How does a small protein hold on to a surface that is part oily helix and part polar loop? The site on this DUF2493 domain-containing protein from Pricia sp. offers both, so a binder must cover nonpolar side chains while accommodating charges and exposed backbone. Every structure and outcome here is computed, and none comes from measurement.

The target sequence is: MSNLINSDMRVGFTGTHKGMTTEQEVTVTNLFAFRPAEFHHGDCIGCDTEAHALAFLAGIRIIGHPPDNPKSRSFCTFDEIREEKPYLERNHDIVDETDILIACPEGTKEVMRSGTWATVRYAEKIGKTILLIYPSGRIFKCSPGFGRRSQ

The starting design, a 65-residue minibinder, is: QRKSEEKKKRKIKSIKSYIKHLQKMLKRVKQEPPDDDDDEERRRIRLRILSKMISFFEEALAKFL

Modelled complex:
Amino acid sequence: MSNLINSDMRVGFTGTHKGMTTEQEVTVTNLFAFRPAEFHHGDCIGCDTEAHALAFLAGIRIIGHPPDNPKSRSFCTFDEIREEKPYLERNHDIVDETDILIACPEGTKEVMRSGTWATVRYAEKIGKTILLIYPSGRIFKCSPGFGRRSQ
Amino acid sequence: QRKSEEKKKRKIKSIKSYIKHLQKMLKRVKQEPPDDDDDEERRRIRLRILSKMISFFEEALAKFL
């Protein structure tokens, strides 16, 4: 657990619009106790809003990647904010600009038409390390070259 | 010592400002009628999350005072 996140890392985030379970919140809080250098999220109402609050209280520098649709935005207060972009492009930027991705999906089963799972699939495609935090709070680490099924 | 107190003051001000922002958003969501049943579900989730975050930050603020 302690070696998953360190103070030199830039952490990207994706999660369901329905918000986190209590168990997911506890796990994210524990990961943020290692105080990564940066925390990046998409400024959507849902898990983004909740993770933002946890990172803010932990004193982590937060970078916003807003979508170009204001209806979905939480309008959090960021240390830095990127240009508004379409959802897909914005999600790719979050993965591209970070060293590791934290993902909080709604369930354990992959969903094809899920923004969270689409971001996970992109991160896998480009070889990014992923911490998948299931609704139970359990972490599954996806390392480059091993994939979800081979572990 | 002075830097520590100044950082604390900035954090309190940031928390208060964000609470105001969340309250404004909550009011706007409450005033916006849903378009259909799916939009009503999304609205309900948004109301719950915004209310939860306001409570969360109010509790955090109380610990600083």

The binder meets the site with two helices, and all swaps are in the binder.

## Position 11

Can a candidate with K to R at position 11 out-bind the starting design? No, they are predicted to tie. In the first helix, K11 hydrogen-bonds to the backbone of target F56 and L57. Arginine, also long and positive, keeps the L57 bond and rests against that residue, apparently an even trade. K11 stays.

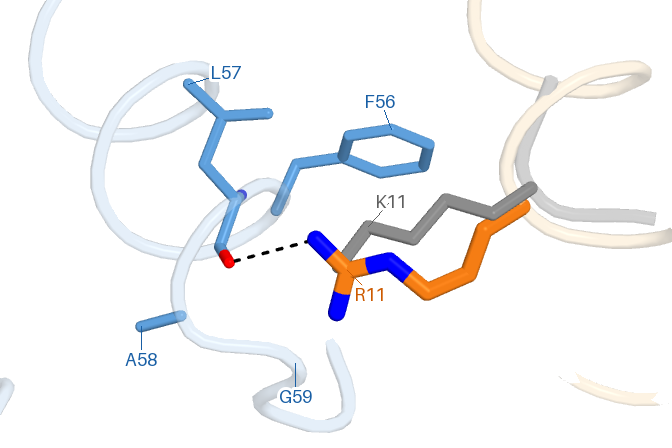
K to R at position 11 near target F56 and L57, with the old side chain gray, the new one orange and target residues blue. Each close-up shows one of several predicted models, with close polar atoms joined by dashes; some don't hold up in repeat predictions, and the text doesn't count them.

## Position 57

True or false: F to Y at position 57 weakens binding. False, predicted binding strengthens. This second-helix ring goes from touching target A53, F56 and L57 to touching only A53. Elsewhere, binder Y18 gains a backbone hydrogen bond to target S74, and binder E41 pairs with target K18. The added hydroxyl has no evident partner, so the benefit may be indirect. Y57 is carried forward.

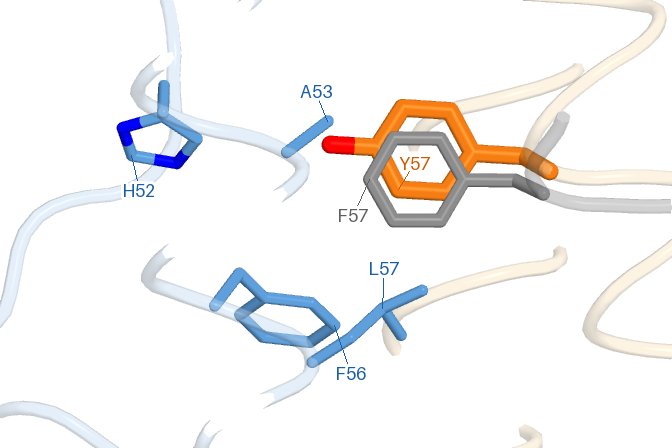
F to Y at position 57, beside target A53, F56 and L57.

## Positions 17 and 45

Could S to G at position 17, with I to N at position 45, boost affinity? Yes, the prediction improves. Position 17 has no lasting contact either way. Isoleucine at 45 leans on target H17 and K18, whereas asparagine hydrogen-bonds to the H17 backbone, plausibly suiting this polar loop. Binder Y18 also shifts its hydrogen bonding from target S74 to H52. Neither swap can claim sole credit, and both are kept.

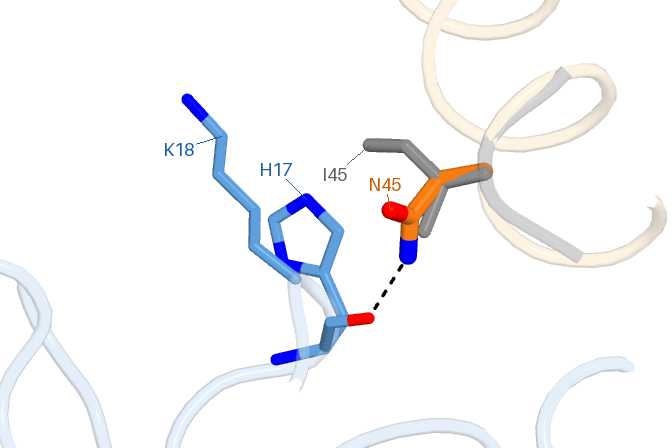
I to N at position 45, beside target H17 and K18.

## Positions 11 and 21

Is a candidate with K to V at position 11 and H to M at position 21 a poorer binder than the best design so far? Yes, far poorer in prediction, with no reliable placement on the target. Binder K11 bonds to the backbone of target L57, and binder H21 to that of S74 and F75. Neither nonpolar replacement can do this, which may explain why the pair is rejected.

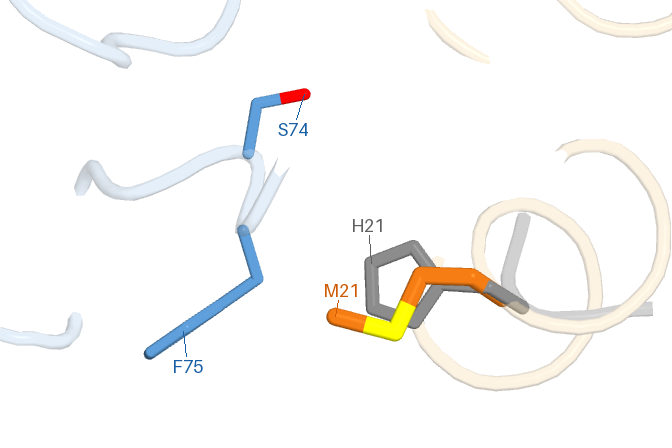
H to M at position 21, overlaid on the earlier design's pose beside target S74 and F75.

## Positions 15 and 46

What is the verdict on I to T at position 15 with R to F at position 46? Unfavorable: much weaker predicted binding. Smaller, more polar threonine only grazes target F56, which isoleucine covers. Phenylalanine keeps arginine's contact with target I45 and exchanges K71 for S72. Removing a positive charge near K71 might seem helpful, but any benefit is outweighed, and both swaps are dropped.

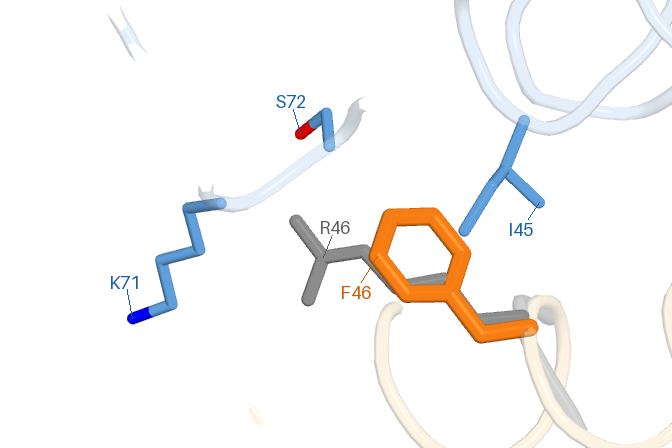
R to F at position 46, near target I45, K71 and S72.

## Positions 11 and 48

Is K to R at position 11, with R to A at position 48, better, worse or the same? Worse, by prediction. Binder R11 retains the backbone bond to target L57, but alanine loses the bond from binder R48 to the target's K18 backbone. Since R11 alone ties in an earlier design, suspicion falls on A48. Neither is kept.

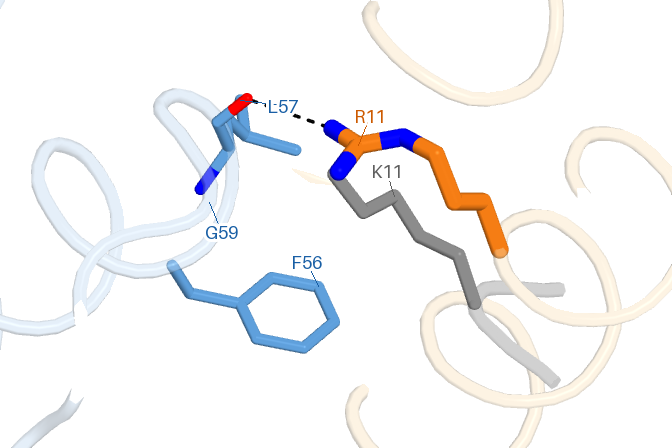
K to R at position 11, near target F56, L57 and G59.

## Positions 42 and 48

Can R to I at position 42, with R to K at position 48, beat the best design so far? No, a tie is predicted. Position 42 has no stable contact before or after, and lysine at 48 preserves the bond to the target's K18 backbone. Either long donor seems to serve, and the design stays unchanged.

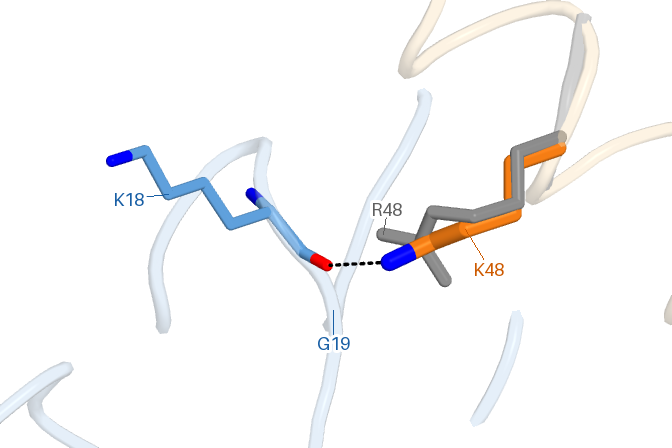
R to K at position 48, beside target K18 and G19.

## Positions 46 and 50

True or false: R to L at position 46, with L to K at position 50, weakens binding. True, the predicted loss is large, and no dependable pose emerges. Binder R46 lies against target I45 and K71, while binder L50 just brushes that isoleucine. Putting a charge beside it may be costly, though either swap could be responsible. Both are discarded.

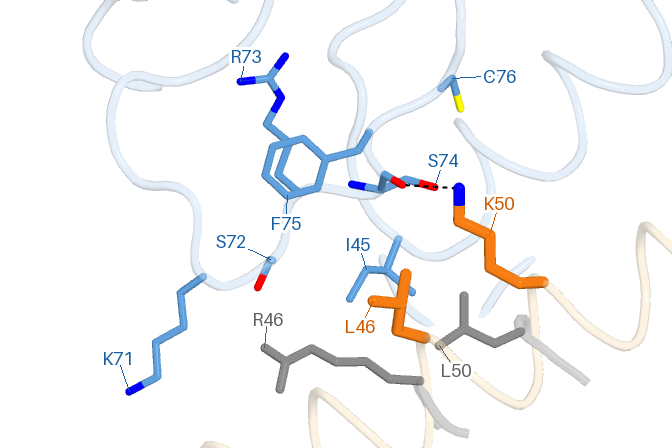
R to L at position 46 and L to K at position 50, near target I45 and K71 through C76.

## Positions 25 and 45

Could M to T at position 25, with N to Q at position 45, raise affinity? No, predicted binding falls sharply. Methionine reaches target I45 and S74, which short threonine scarcely meets. Glutamine, one carbon longer than asparagine, touches target K18 but loses the H17 backbone bond. Length may matter at both places, and neither swap stays.

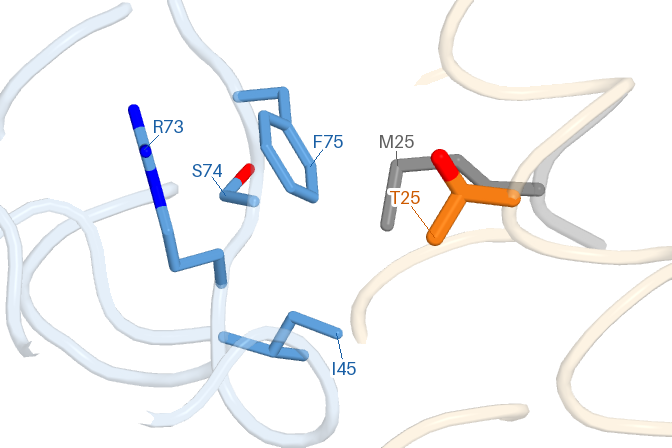
M to T at position 25, near target I45, R73 and S74.

## Positions 15 and 57

Does I to V at position 15, with Y to S at position 57, make a poorer binder? Yes, a much poorer one is predicted. Valine contacts target L57 instead of F56, and serine gives up tyrosine's hold on target A53, only skimming L57. Both shrink, probably leaving the target's oily helix less covered. They are set aside.

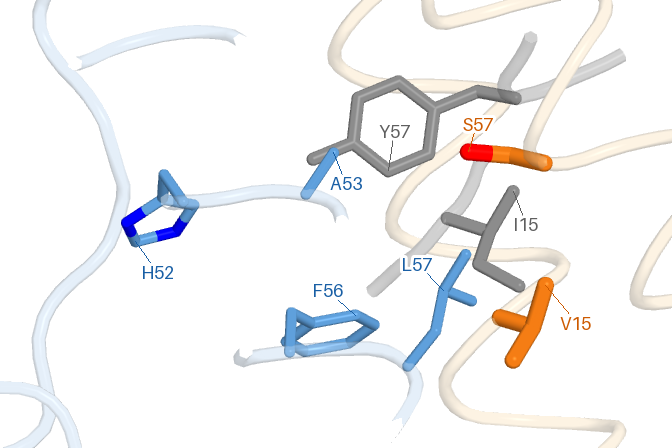
I to V at position 15 and Y to S at position 57, near target A53, F56 and L57.

## Positions 49 and 57

How do I to V at position 49 and Y to D at position 57 fare? Unfavorably: predicted binding is far weaker, with no trustworthy pose. Binder I49 sits against target I45 and G46, and binder Y57 against A53. Valine trims one carbon, whereas aspartate replaces a ring with a charge facing nonpolar surface, making it the likelier cause. The pair is dropped.

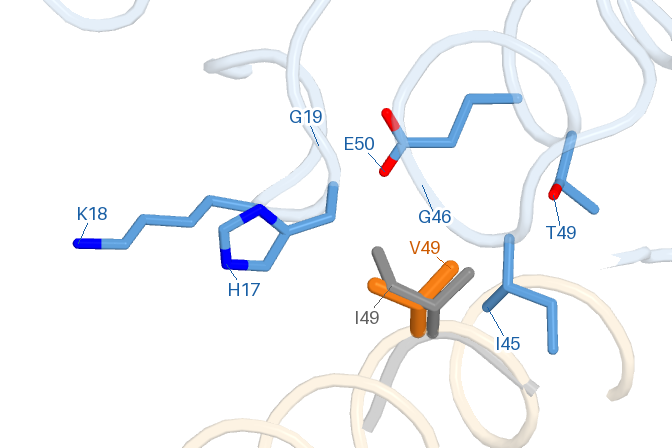
I to V at position 49, overlaid on the earlier design's pose near target I45 and G46.

## Position 50

Is L to H at position 50 better, worse or the same? Far worse in prediction. Histidine actually touches target I45 more than leucine does, but binder H21 loses its backbone bond to target S74, and binder Y18 stops resting on target H52. The polar ring may disturb the binder's own packing, though the contacts cannot establish that. L50 remains.

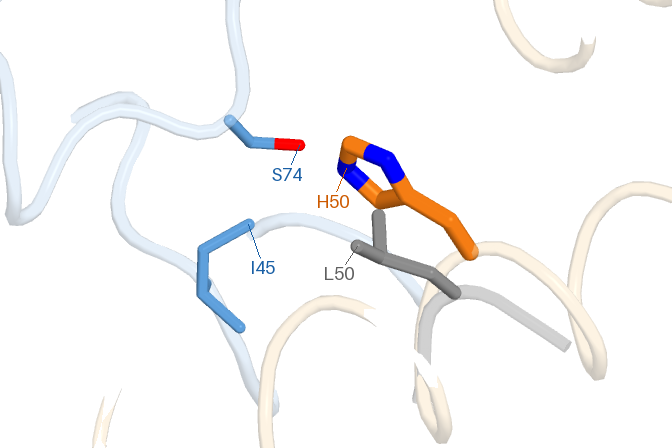
L to H at position 50, near target I45 and S74.

## Positions 25 and 56

Can M to F at position 25, with F to M at position 56, out-bind the best design so far? No, it is predicted to fall short. Phenylalanine at 25 keeps the contacts with target I45 and S74. Binder F56 spans target A53, L54 and L57, but methionine reaches only L54, suggesting that a broad ring covers this patch better. Neither swap is adopted.

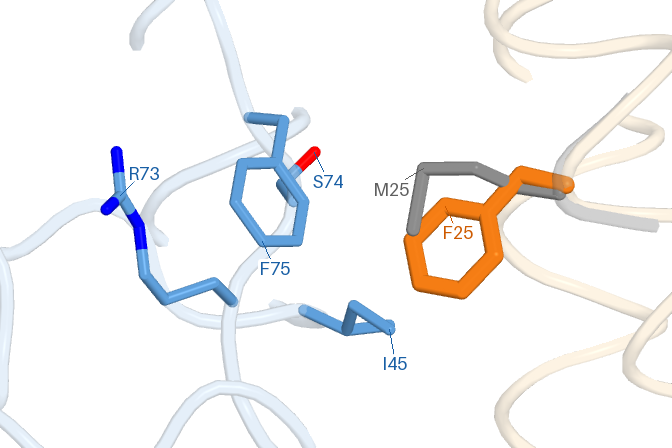
M to F at position 25, near target I45 and S74.

## Position 56

True or false: F to Q at position 56 weakens binding. True, and the predicted drop is large. The ring's spread across target A53, L54 and L57 dwindles to a glancing touch on A53. A polar amide is presumably a poor partner for these hydrocarbon side chains, so binder F56 stays.

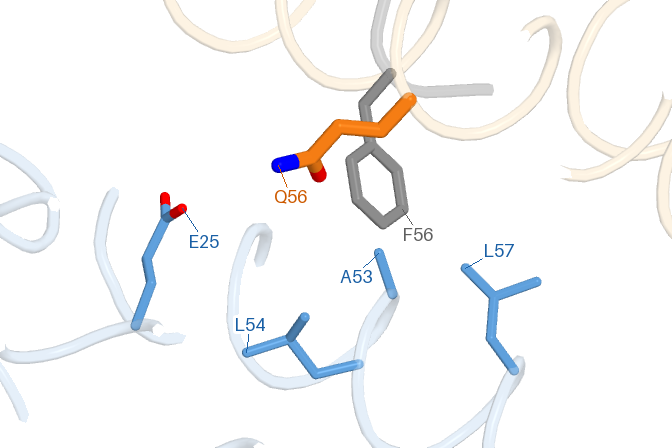
F to Q at position 56, beside target A53, L54 and L57.

## Positions 14 and 49

Could S to Q at position 14, with I to V at position 49, boost affinity? No, predicted binding stays about level. Glutamine touches target F56 as serine does, and valine keeps isoleucine's contacts with target I45 and G46. Valine thus looks tolerable, strengthening the case against the earlier aspartate at 57. The design is unchanged.

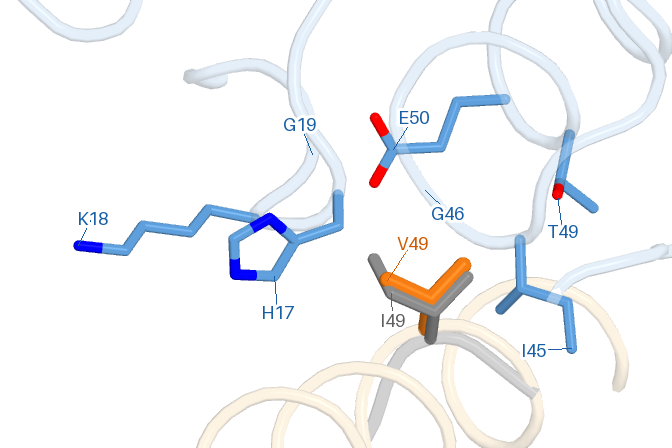
I to V at position 49, near target I45 and G46.

## Positions 11 and 41

Is a candidate with K to D at position 11 and E to D at position 41 a poorer binder? Yes, in prediction. Aspartate at 11 cannot donate lysine's hydrogen bond to the target's L57 backbone and hardly reaches F56. At 41, the charge survives but the salt bridge to target K18 disappears, perhaps for lack of reach. Both swaps are dropped.

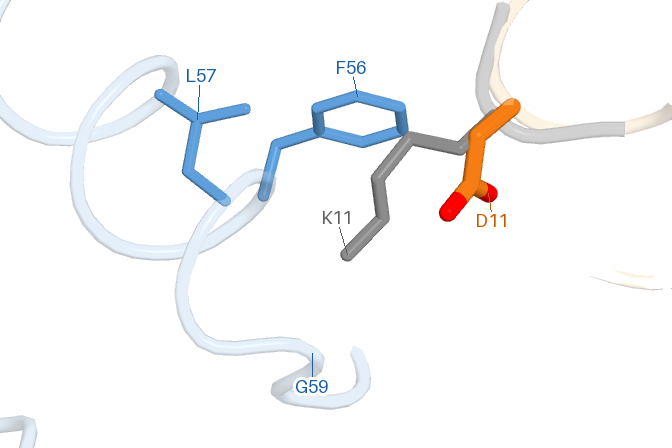
K to D at position 11, near target F56 and L57.

## Positions 18 and 49

What is the verdict on Y to F at position 18 with I to V at position 49? Favorable: stronger predicted binding. Binder Y18 hydrogen-bonds to target H52 and T77, whereas phenylalanine lacks the hydroxyl and settles against target T49 and C76. Valine still touches target I45 but leaves G46. The pose shifts, bringing binder I15 onto target L57, M53 onto target I45, and K52 to the target's M20 backbone. Shedding the hydroxyl may permit this reseating, although it is never tested alone. Both swaps are kept.

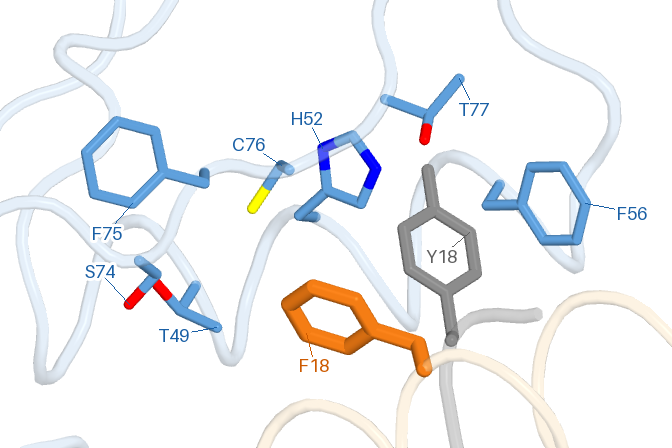
Y to F at position 18, near target T49, H52, C76 and T77.

## What this target wants

The best design overall carries G17, F18, N45, V49 and Y57, and is predicted to bind far better than the start: QRKSEEKKKRKIKSIKGFIKHLQKMLKRVKQEPPDDDDDEERRRNRLRVLSKMISFYEEALAKFL

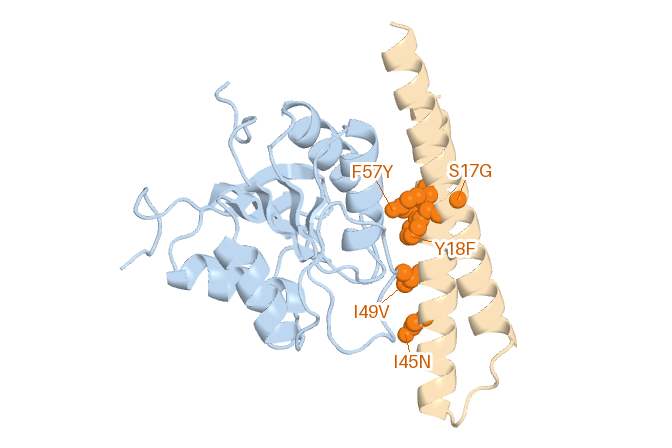
The final complex, with the target pale blue, the binder pale orange and side chains that differ from the start as orange spheres.

The predictions favor broad coverage of the target's helix. Binder I15 covers target F56 and L57, while binder F56 ends up against target M20, E25, E50 and L54. Binder Y57 rests on target T49 and A53, now hydrogen-bonding to their backbone too. Nonpolar side chains at binder positions 18, 25, 49 and 53 fill out the interface, and leucine is preferred at 50.

Around this core, the predictions favor donors that reach target backbone: lysine or arginine at binder position 11, with H21, R46 and K52. Binder K52 and K63 also pair with target E50 and E25, respectively. Asparagine at 45 and a long donor at 48 look useful in the earlier pose, though neither holds a steady contact in the final one.

They argue against small or charged replacements for the ring at binder position 57, losing the ring at 56, polar residues at 50, and shortening 11, 15 or 25. Much of this rests on paired swaps, so the firmest predicted preferences are the binder's F56, L50 and Y57, each tested alone.